A binder for this site has to cover nonpolar side chains while accommodating the charges around them. The target, an Xcc1710-like domain-containing protein from Betaproteobacteria, presents a helical surface rich in leucine and alanine, with acidic and basic residues close at hand.

Target sequence: MKLHLHDASGQNAITGHGPGYIQINGARMSQPLIVTPDTLISPWAAPAFEALRFADFSELLALKPALVVFGSGATFAFPATPILAAFSQARIGFDVMDTAAACRTYNVLMSEGRNVAAALYV

Starting binder, a 117-residue nanobody: QLQLVESGGGLVQAGGSMRLSCAASGSLGDYFVGWHRQAPGKQRELVAAIFDDLKIYDDSVKGRFTISRDNTKNTVYLQMNSLKVEDTAVYYCARLRKEGRRLVYYWGQGTQVTVSS

Predicted complex (target, then binder):
């Protein structure tokens, strides 16, 4: 029962990550995903990163996060500027980093009880 | 059980306008509510959505369509201006709500919009 120590509240924890995968509560996933402490959307029906639009976040927005941690994949890249502007207009924090950093940041914020969502390319 | 009923569809000439209504049998509150459409042979796609004071539009309808909500009537509207033949589709009202650990879609029955040249 190794996983219950990092997920004592029944929350979704990122239990591993590496090239081509993200592991949520012991389950390995290879497609883009959205995770919050109590909801997992896998796969996230996101287009290729270069075609990502704000409308593609509609399911994430329905979860009403206060803060989004965005993982751009193996390397850091900003999504299109209109996306950044739209999250700012919505007063939702939107932090961009590579996916490995996003996984670590999500776990910290989740463990602090924050209203966080992670949107992750793998 | 929440029911969503669309109305206002029909036949319109290109360049024309039409307003769709989506009446809910209960409160829409802070729910994510939107319009999707499905053209013949195509997948259902998001057209516009509204939650709190944020409005989302697909790029193909920006500047032409406006979504709005009247919470006193539990109704969401889609004002469609400068209609094009490619806007022809069945338009569905949808509500997206978190239920427990899941997101759940609630769909209306749809209303046909036909734009003729």
């Amino acid at each position: 029962m190794k996983l219950h120590l990092h997920d004592a509240s029944g929350q979704n924890a990122i239990t591993g990550h590496g090239p081509g995968y993200i592991q949520i509560n012991g389950a390995r996933m290879s497609q883009p995903l959205i995770v919050t402490p109590d909801t997992l959307i896998s796969p996230w029906a996101a287009p290729a990163f270069e075609a990502l639009r704000f409308a593609d976040f509609s399911e994430l927005l329905a979860l009403k996060p206060a803060l989004v941690v965005f993982g751009s994949g193996a390397t850091f890249a900003f999504p299109a500027t209109p996306i950044l502007a739209a999250f700012s207009q919505a007063r939702i924090g939107f932090d961009v980093m590579d996916t490995a950093a996003a996984c670590r940041t999500y776990n910290v914020l989740m463990s602090e009880g924050r209203n966080v969502a992670a949107a992750l390319y793998v | 059980q929440l029911q969503l009923v669309e109305s206002g569809g029909g036949l319109v000439q290109a360049g024309g306008s039409m307003r769709l209504s989506c009446a809910a049998s209960g409160s829409l509150g802070d729910y994510f509510v939107g319009w999707h459409r499905q053209a013949p042979g195509k997948q259902r796609e998001l057209v516009a959505a509204i939650f709190d004071d944020l409005k989302i539009y697909d790029d193909s309808v920006k500047g032409r369509f406006t979504i709005s909500r009247d919470n006193t009537k539990n109704t969401v509207y889609l004002q469609m201006n400068s209609l094009k033949v490619e806007d022809t589709a069945v338009y569905y009202c949808a509500r997206l709500r978190k239920e427990g650990r899941r997101l759940v879609y609630y769909w209306g029955q749809g209303t046909q919009v036909t734009v003729s040249s």

Every structure and binding outcome here is a computed prediction, with no experimental measurement behind it. Residues are numbered sequentially along each chain, not by an antibody scheme. Each mutant is made from the best design so far, the parent, and compared with it.

## Mutant 1: L54I

Q: Is L54I predicted to hold onto the target as well as the parent does?

A: Yes, just as well. In CDR2, the binder's L54 rests against target F54 and A90. Isoleucine keeps only A90, while the binder's R101 gains a hydrogen bond to the backbone of target D38. The starting design remains the parent.

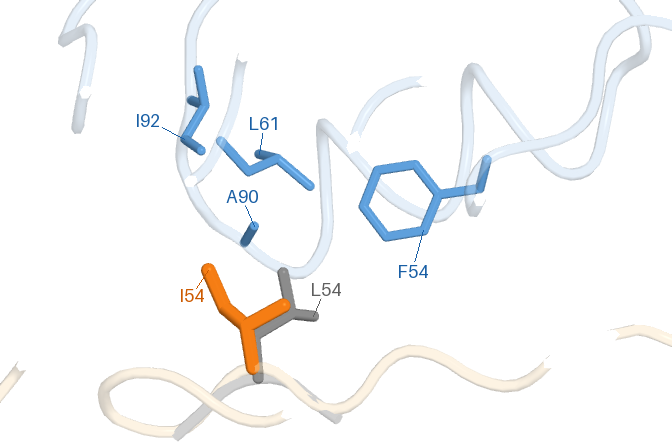
L54I, with the old side chain in gray, the new one in orange, and target F54, L61, A90 and I92 in blue. Each close-up shows one of several predicted models, with close polar atoms joined by dashes; some don't hold up in repeat predictions, and the text doesn't count them.

## Mutant 2: G100N

Q: My budget only covers mutants predicted to improve binding. Does G100N qualify?

A: It doesn't; predicted binding is flat. This CDR3 glycine only grazes target D38, and asparagine finds no lasting partner. The binder's K98 adds packing against D38, to no evident benefit.

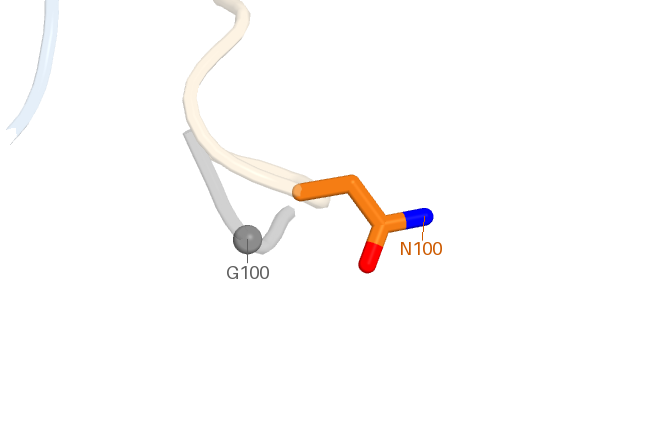
G100N, with no target residue near enough to draw.

## Mutant 3: F51E

Q: Is F51E predicted to be an improvement on the parent?

A: No, the two are roughly equal. F51 in CDR2 makes only glancing contact with target L61. Glutamate lies against target K64 and forms a salt bridge with it, while the binder's L54 leaves target F54. The cost of stripping water from the charges may cancel what their pairing earns.

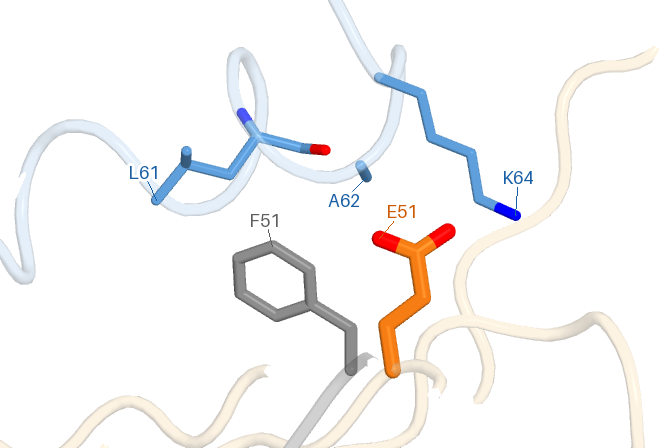
F51E beside target L61, A62 and K64.

## Mutant 4: F51I

Q: Does F51I keep the parent's modelled grip on the target?

A: Yes, and it is predicted to hold on far better. Where phenylalanine merely brushes target L61, isoleucine settles against target A62 and K64, and the binder's neighboring D52 gains a salt bridge to K64. An uncharged aliphatic side chain probably fits this end of the helix better than a flat ring does. F51I is carried forward.

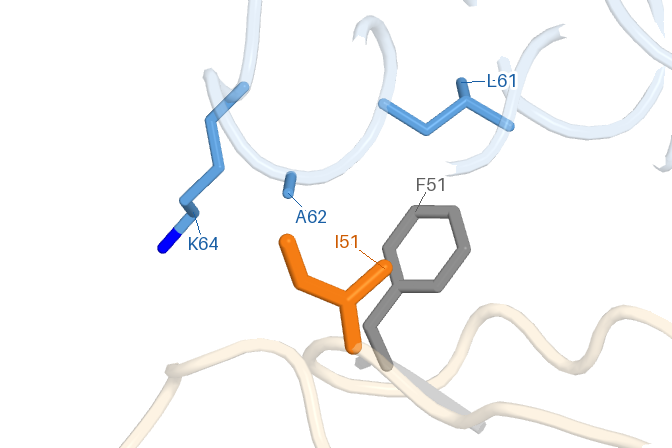
F51I beside target L61, A62 and K64.

## Mutant 5: R101L

Q: If I pay only for expected gains in binding, does R101L make the cut?

A: It doesn't; predicted binding goes down. R101 in CDR3 hydrogen-bonds to the backbone of target G10 and leans on target D38. Leucine keeps the D38 contact, but its side chain cannot form a hydrogen bond. That loss, perhaps with the removal of a positive charge near D38, likely explains the drop. R101 stays.

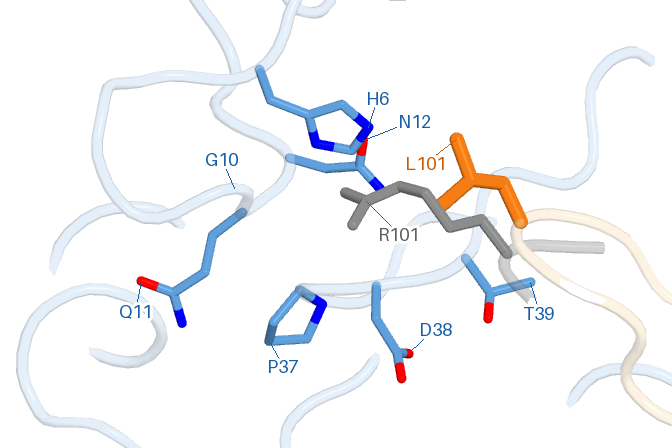
R101L among target H6, G10, Q11, N12, P37, D38 and T39.

## Mutant 6: F32L

Q: Could you tell me whether F32L is predicted to improve on the parent?

A: Yes, it is an improvement. In CDR1, phenylalanine and leucine both sit against target S58 and A62, so the local contacts don't explain the gain. Elsewhere, the binder's R101 picks up packing against target G10. The parent is now F32L/F51I.

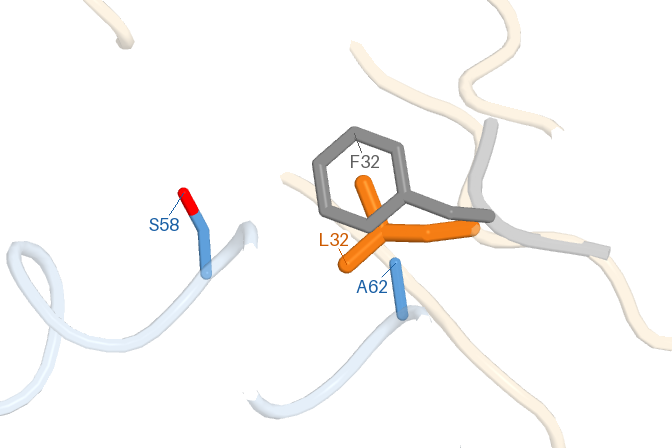
F32L with target S58 and A62.

## Mutant 7: D30Y

Q: Should we expect D30Y to hold the target as well as before?

A: No, it is predicted to hold on less well. D30 in CDR1 just reaches target K64, whereas tyrosine makes no stable contact with the target. The binder's L54 also comes away from target A90. The ring may disturb how the binder sits, though the local contacts offer little explanation. D30 is kept.

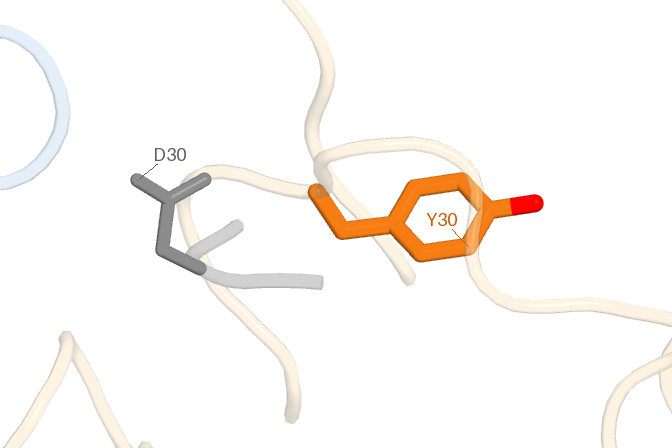
D30Y, with the old binder overlaid on the new pose and no target residue close enough to draw.

## Mutant 8: D58Y

Q: I can only afford mutants with better predicted binding. Is D58Y one?

A: It isn't; computed binding falls. The binder's D58, in CDR2, forms a salt bridge with target R53. Tyrosine gives that up for a faint touch on target A55. Packing is also lost between binder I51 and target A62, binder I56 and target F54, and binder R101 and target G10. The charge pair plausibly anchors this edge of the interface, and the parent keeps it.

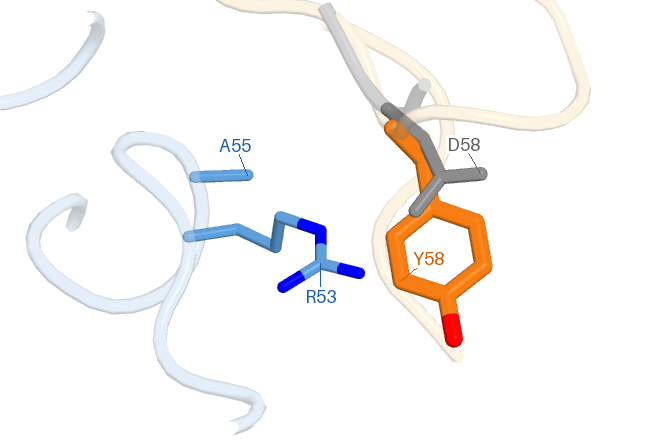
D58Y with target R53 and A55.

## Mutant 9: L32W

Q: Do the predictions put L32W ahead of the parent?

A: No, they are about level. Tryptophan keeps leucine's contact with target A62 and replaces packing against target S58 with a hydrogen bond. The binder's I51 shifts from target A62 to L61. Since this large ring is tolerated, size alone is unlikely to explain leucine's advantage over phenylalanine. L32 stays.

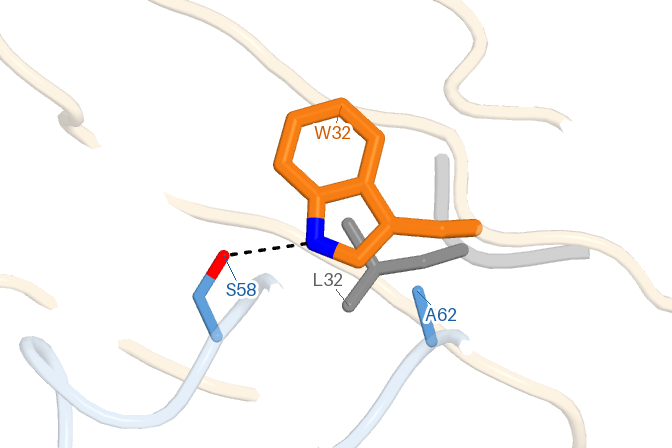
L32W with target S58 and A62.

## Mutant 10: D30R

Q: Does D30R hold on as well as the parent in the model?

A: Yes, just as well. Aspartate's slight contact with target K64 becomes a backbone hydrogen bond, while the binder's R101 loses its packing against target G10. Reversing the charge next to a lysine has no clear cost, which suggests that charge matters little at position 30. The parent is unchanged.

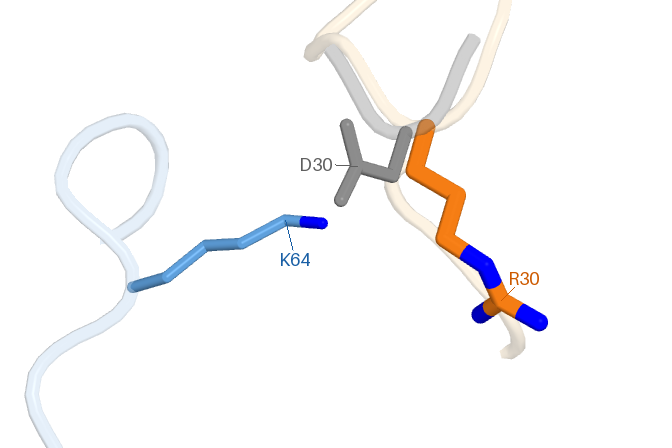
D30R next to target K64.

## Mutant 11: I51M

Q: With funds only for predicted improvements, should I order I51M?

A: No; computed binding is flat. Methionine stays against target K64 but lets go of A62. The binder's D30 gains packing and a backbone hydrogen bond with K64, while its L54 loses target A90. A flexible nonpolar chain seems to serve about as well as a branched one. I51 is retained.

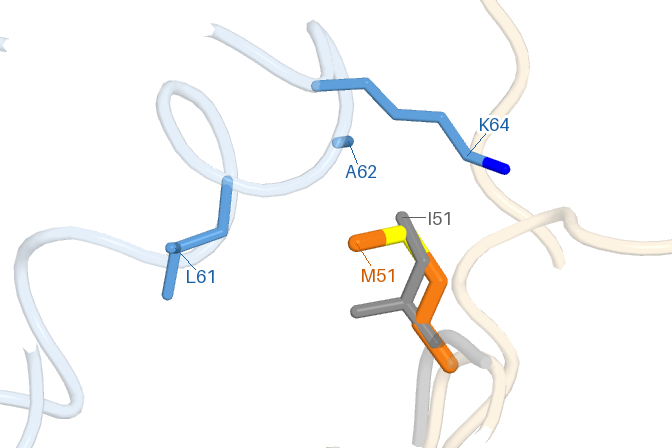
I51M beside target L61, A62 and K64.

## Mutant 12: D52E

Q: Is D52E expected to be a step up from the parent?

A: No, it comes out roughly equal. Lengthening this CDR2 acid by one carbon reduces the salt bridge with target K64 to a marginal contact, and the binder's I51 slips off target A62. The tie suggests that this bridge is not the main source of F51I's large gain. D52 stays.

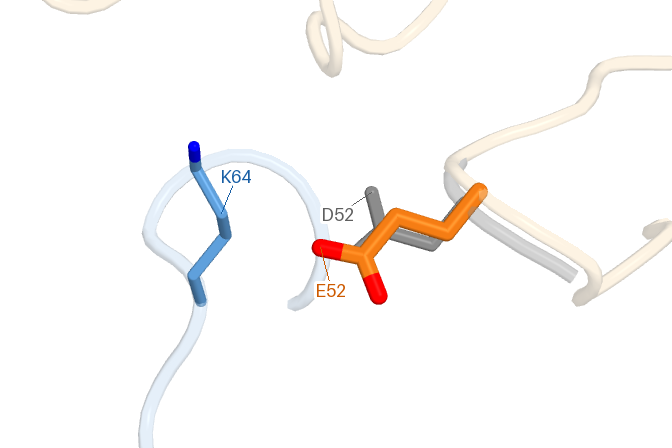
D52E next to target K64.

## Mutant 13: I51V

Q: Is the predicted hold on the target still as good with I51V?

A: Yes, just as good. Like methionine, valine keeps target K64 and gives up A62, so the A62 contact looks dispensable. What isoleucine, methionine and valine share is a nonpolar, nonaromatic side chain against K64, presumably along the lysine's hydrocarbon stem. The parent keeps I51.

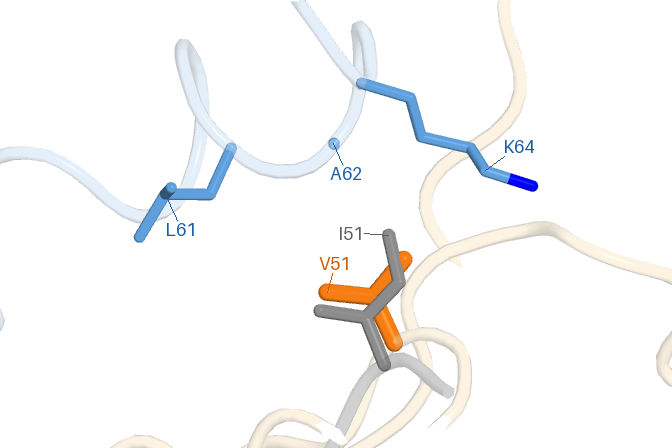
I51V beside target L61, A62 and K64.

## Mutant 14: Y57F

Q: Does Y57F earn a place in a budget reserved for stronger predicted binders?

A: It doesn't; modelled binding is about the same. With or without its hydroxyl, this CDR2 ring only skims target A55. The binder's R101 loses packing against target G10 at no apparent cost. Y57 remains.

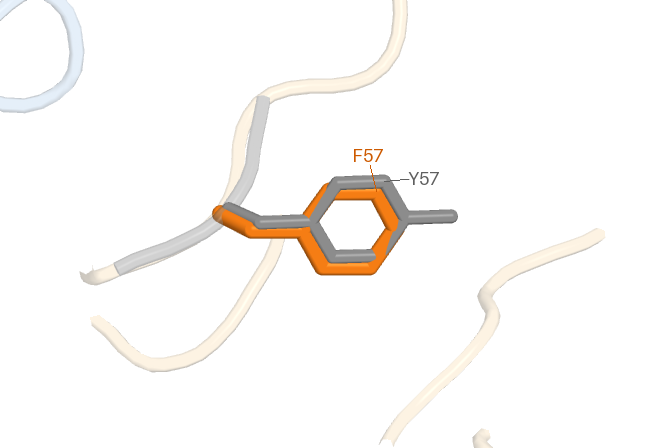
Y57F, with no target residue within drawing range.

## Mutant 15: D30Q

Q: Would you say D30Q is a predicted improvement on the parent?

A: No, it is roughly a tie. Glutamine, like aspartate, hardly meets target K64. Removing the charge matters as little as reversing it, as might be expected at the rim of an interface. The parent stands.

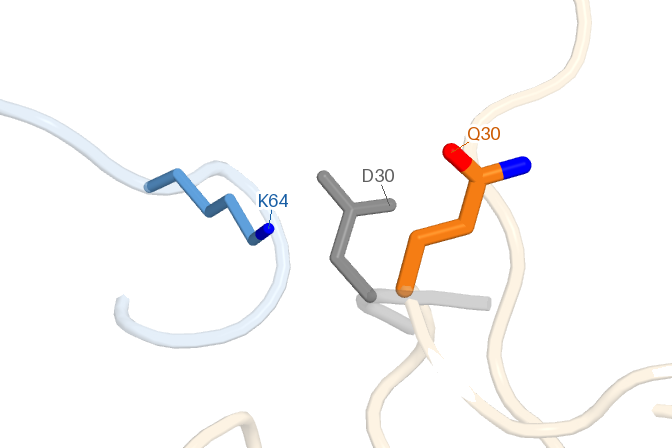
D30Q next to target K64.

## Mutant 16: L96Y

Q: Is L96Y expected to grip the target as firmly as the parent does?

A: No, its predicted grip is weaker. Leucine and tyrosine at this CDR3 position both press against target E59 and A62, but the surrounding packing changes. Binder L32 gains target L61, while binder I56, R101 and L103 lose packing with target S58, G10 and L63, respectively. The larger ring may nudge the binder out of its fit along the helix. L96 is kept.

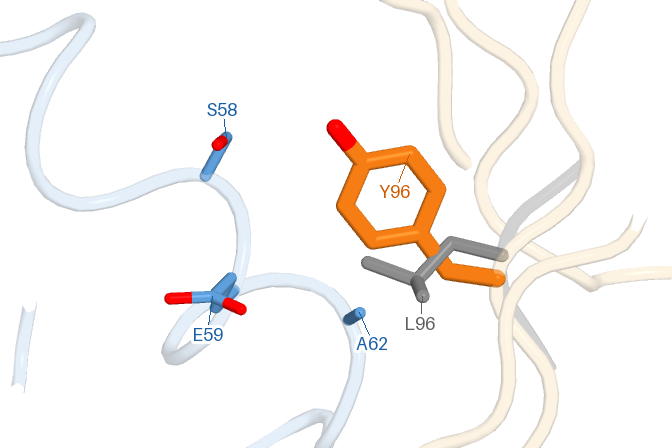
L96Y with target S58, E59 and A62.

## The final design

The best design is F32L/F51I, which is predicted to bind far better than the starting nanobody and has a confidently modelled interface.

Final sequence: QLQLVESGGGLVQAGGSMRLSCAASGSLGDYLVGWHRQAPGKQRELVAAIIDDLKIYDDSVKGRFTISRDNTKNTVYLQMNSLKVEDTAVYYCARLRKEGRRLVYYWGQGTQVTVSS

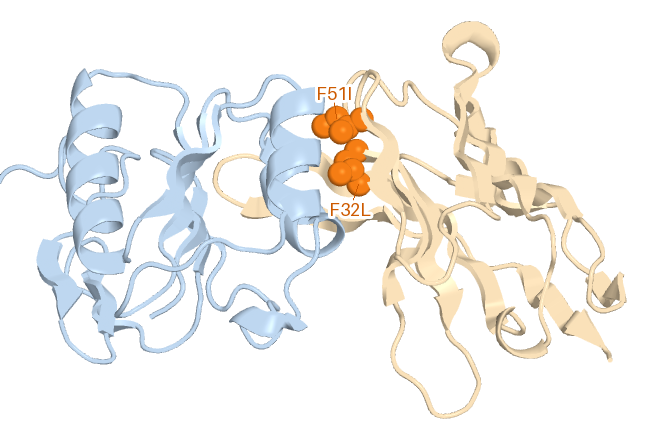
The whole final complex, with the target in pale blue, the binder in pale orange, and the F32L and F51I side chains as orange spheres.

## What this target wants

The predictions favor a largely aliphatic surface against the target's helical face, supplied by binder L32, I51, L54, I56, L96 and L103. Position 51 brings the largest gain, and suits a nonpolar, nonaromatic side chain against target K64: isoleucine, valine or methionine. At binder position 32, leucine is preferred to phenylalanine, and tryptophan does about as well as leucine.

Around that surface, the predictions favor an acid at binder position 58 to pair with target R53, and arginine at binder position 101 to hydrogen-bond with the loop containing target G10 and N12. Binder K98 also pairs with target D38, and binder Y105 hydrogen-bonds to target E59, although no mutant tests either.

The mutations to avoid, by these predictions, are tyrosine at binder positions 30, 58 and 96, and leucine at 101. A new salt bridge or hydrogen bond is not enough reason to adopt a mutation: F51E, L32W and D30R each make one and leave predicted binding about where it is.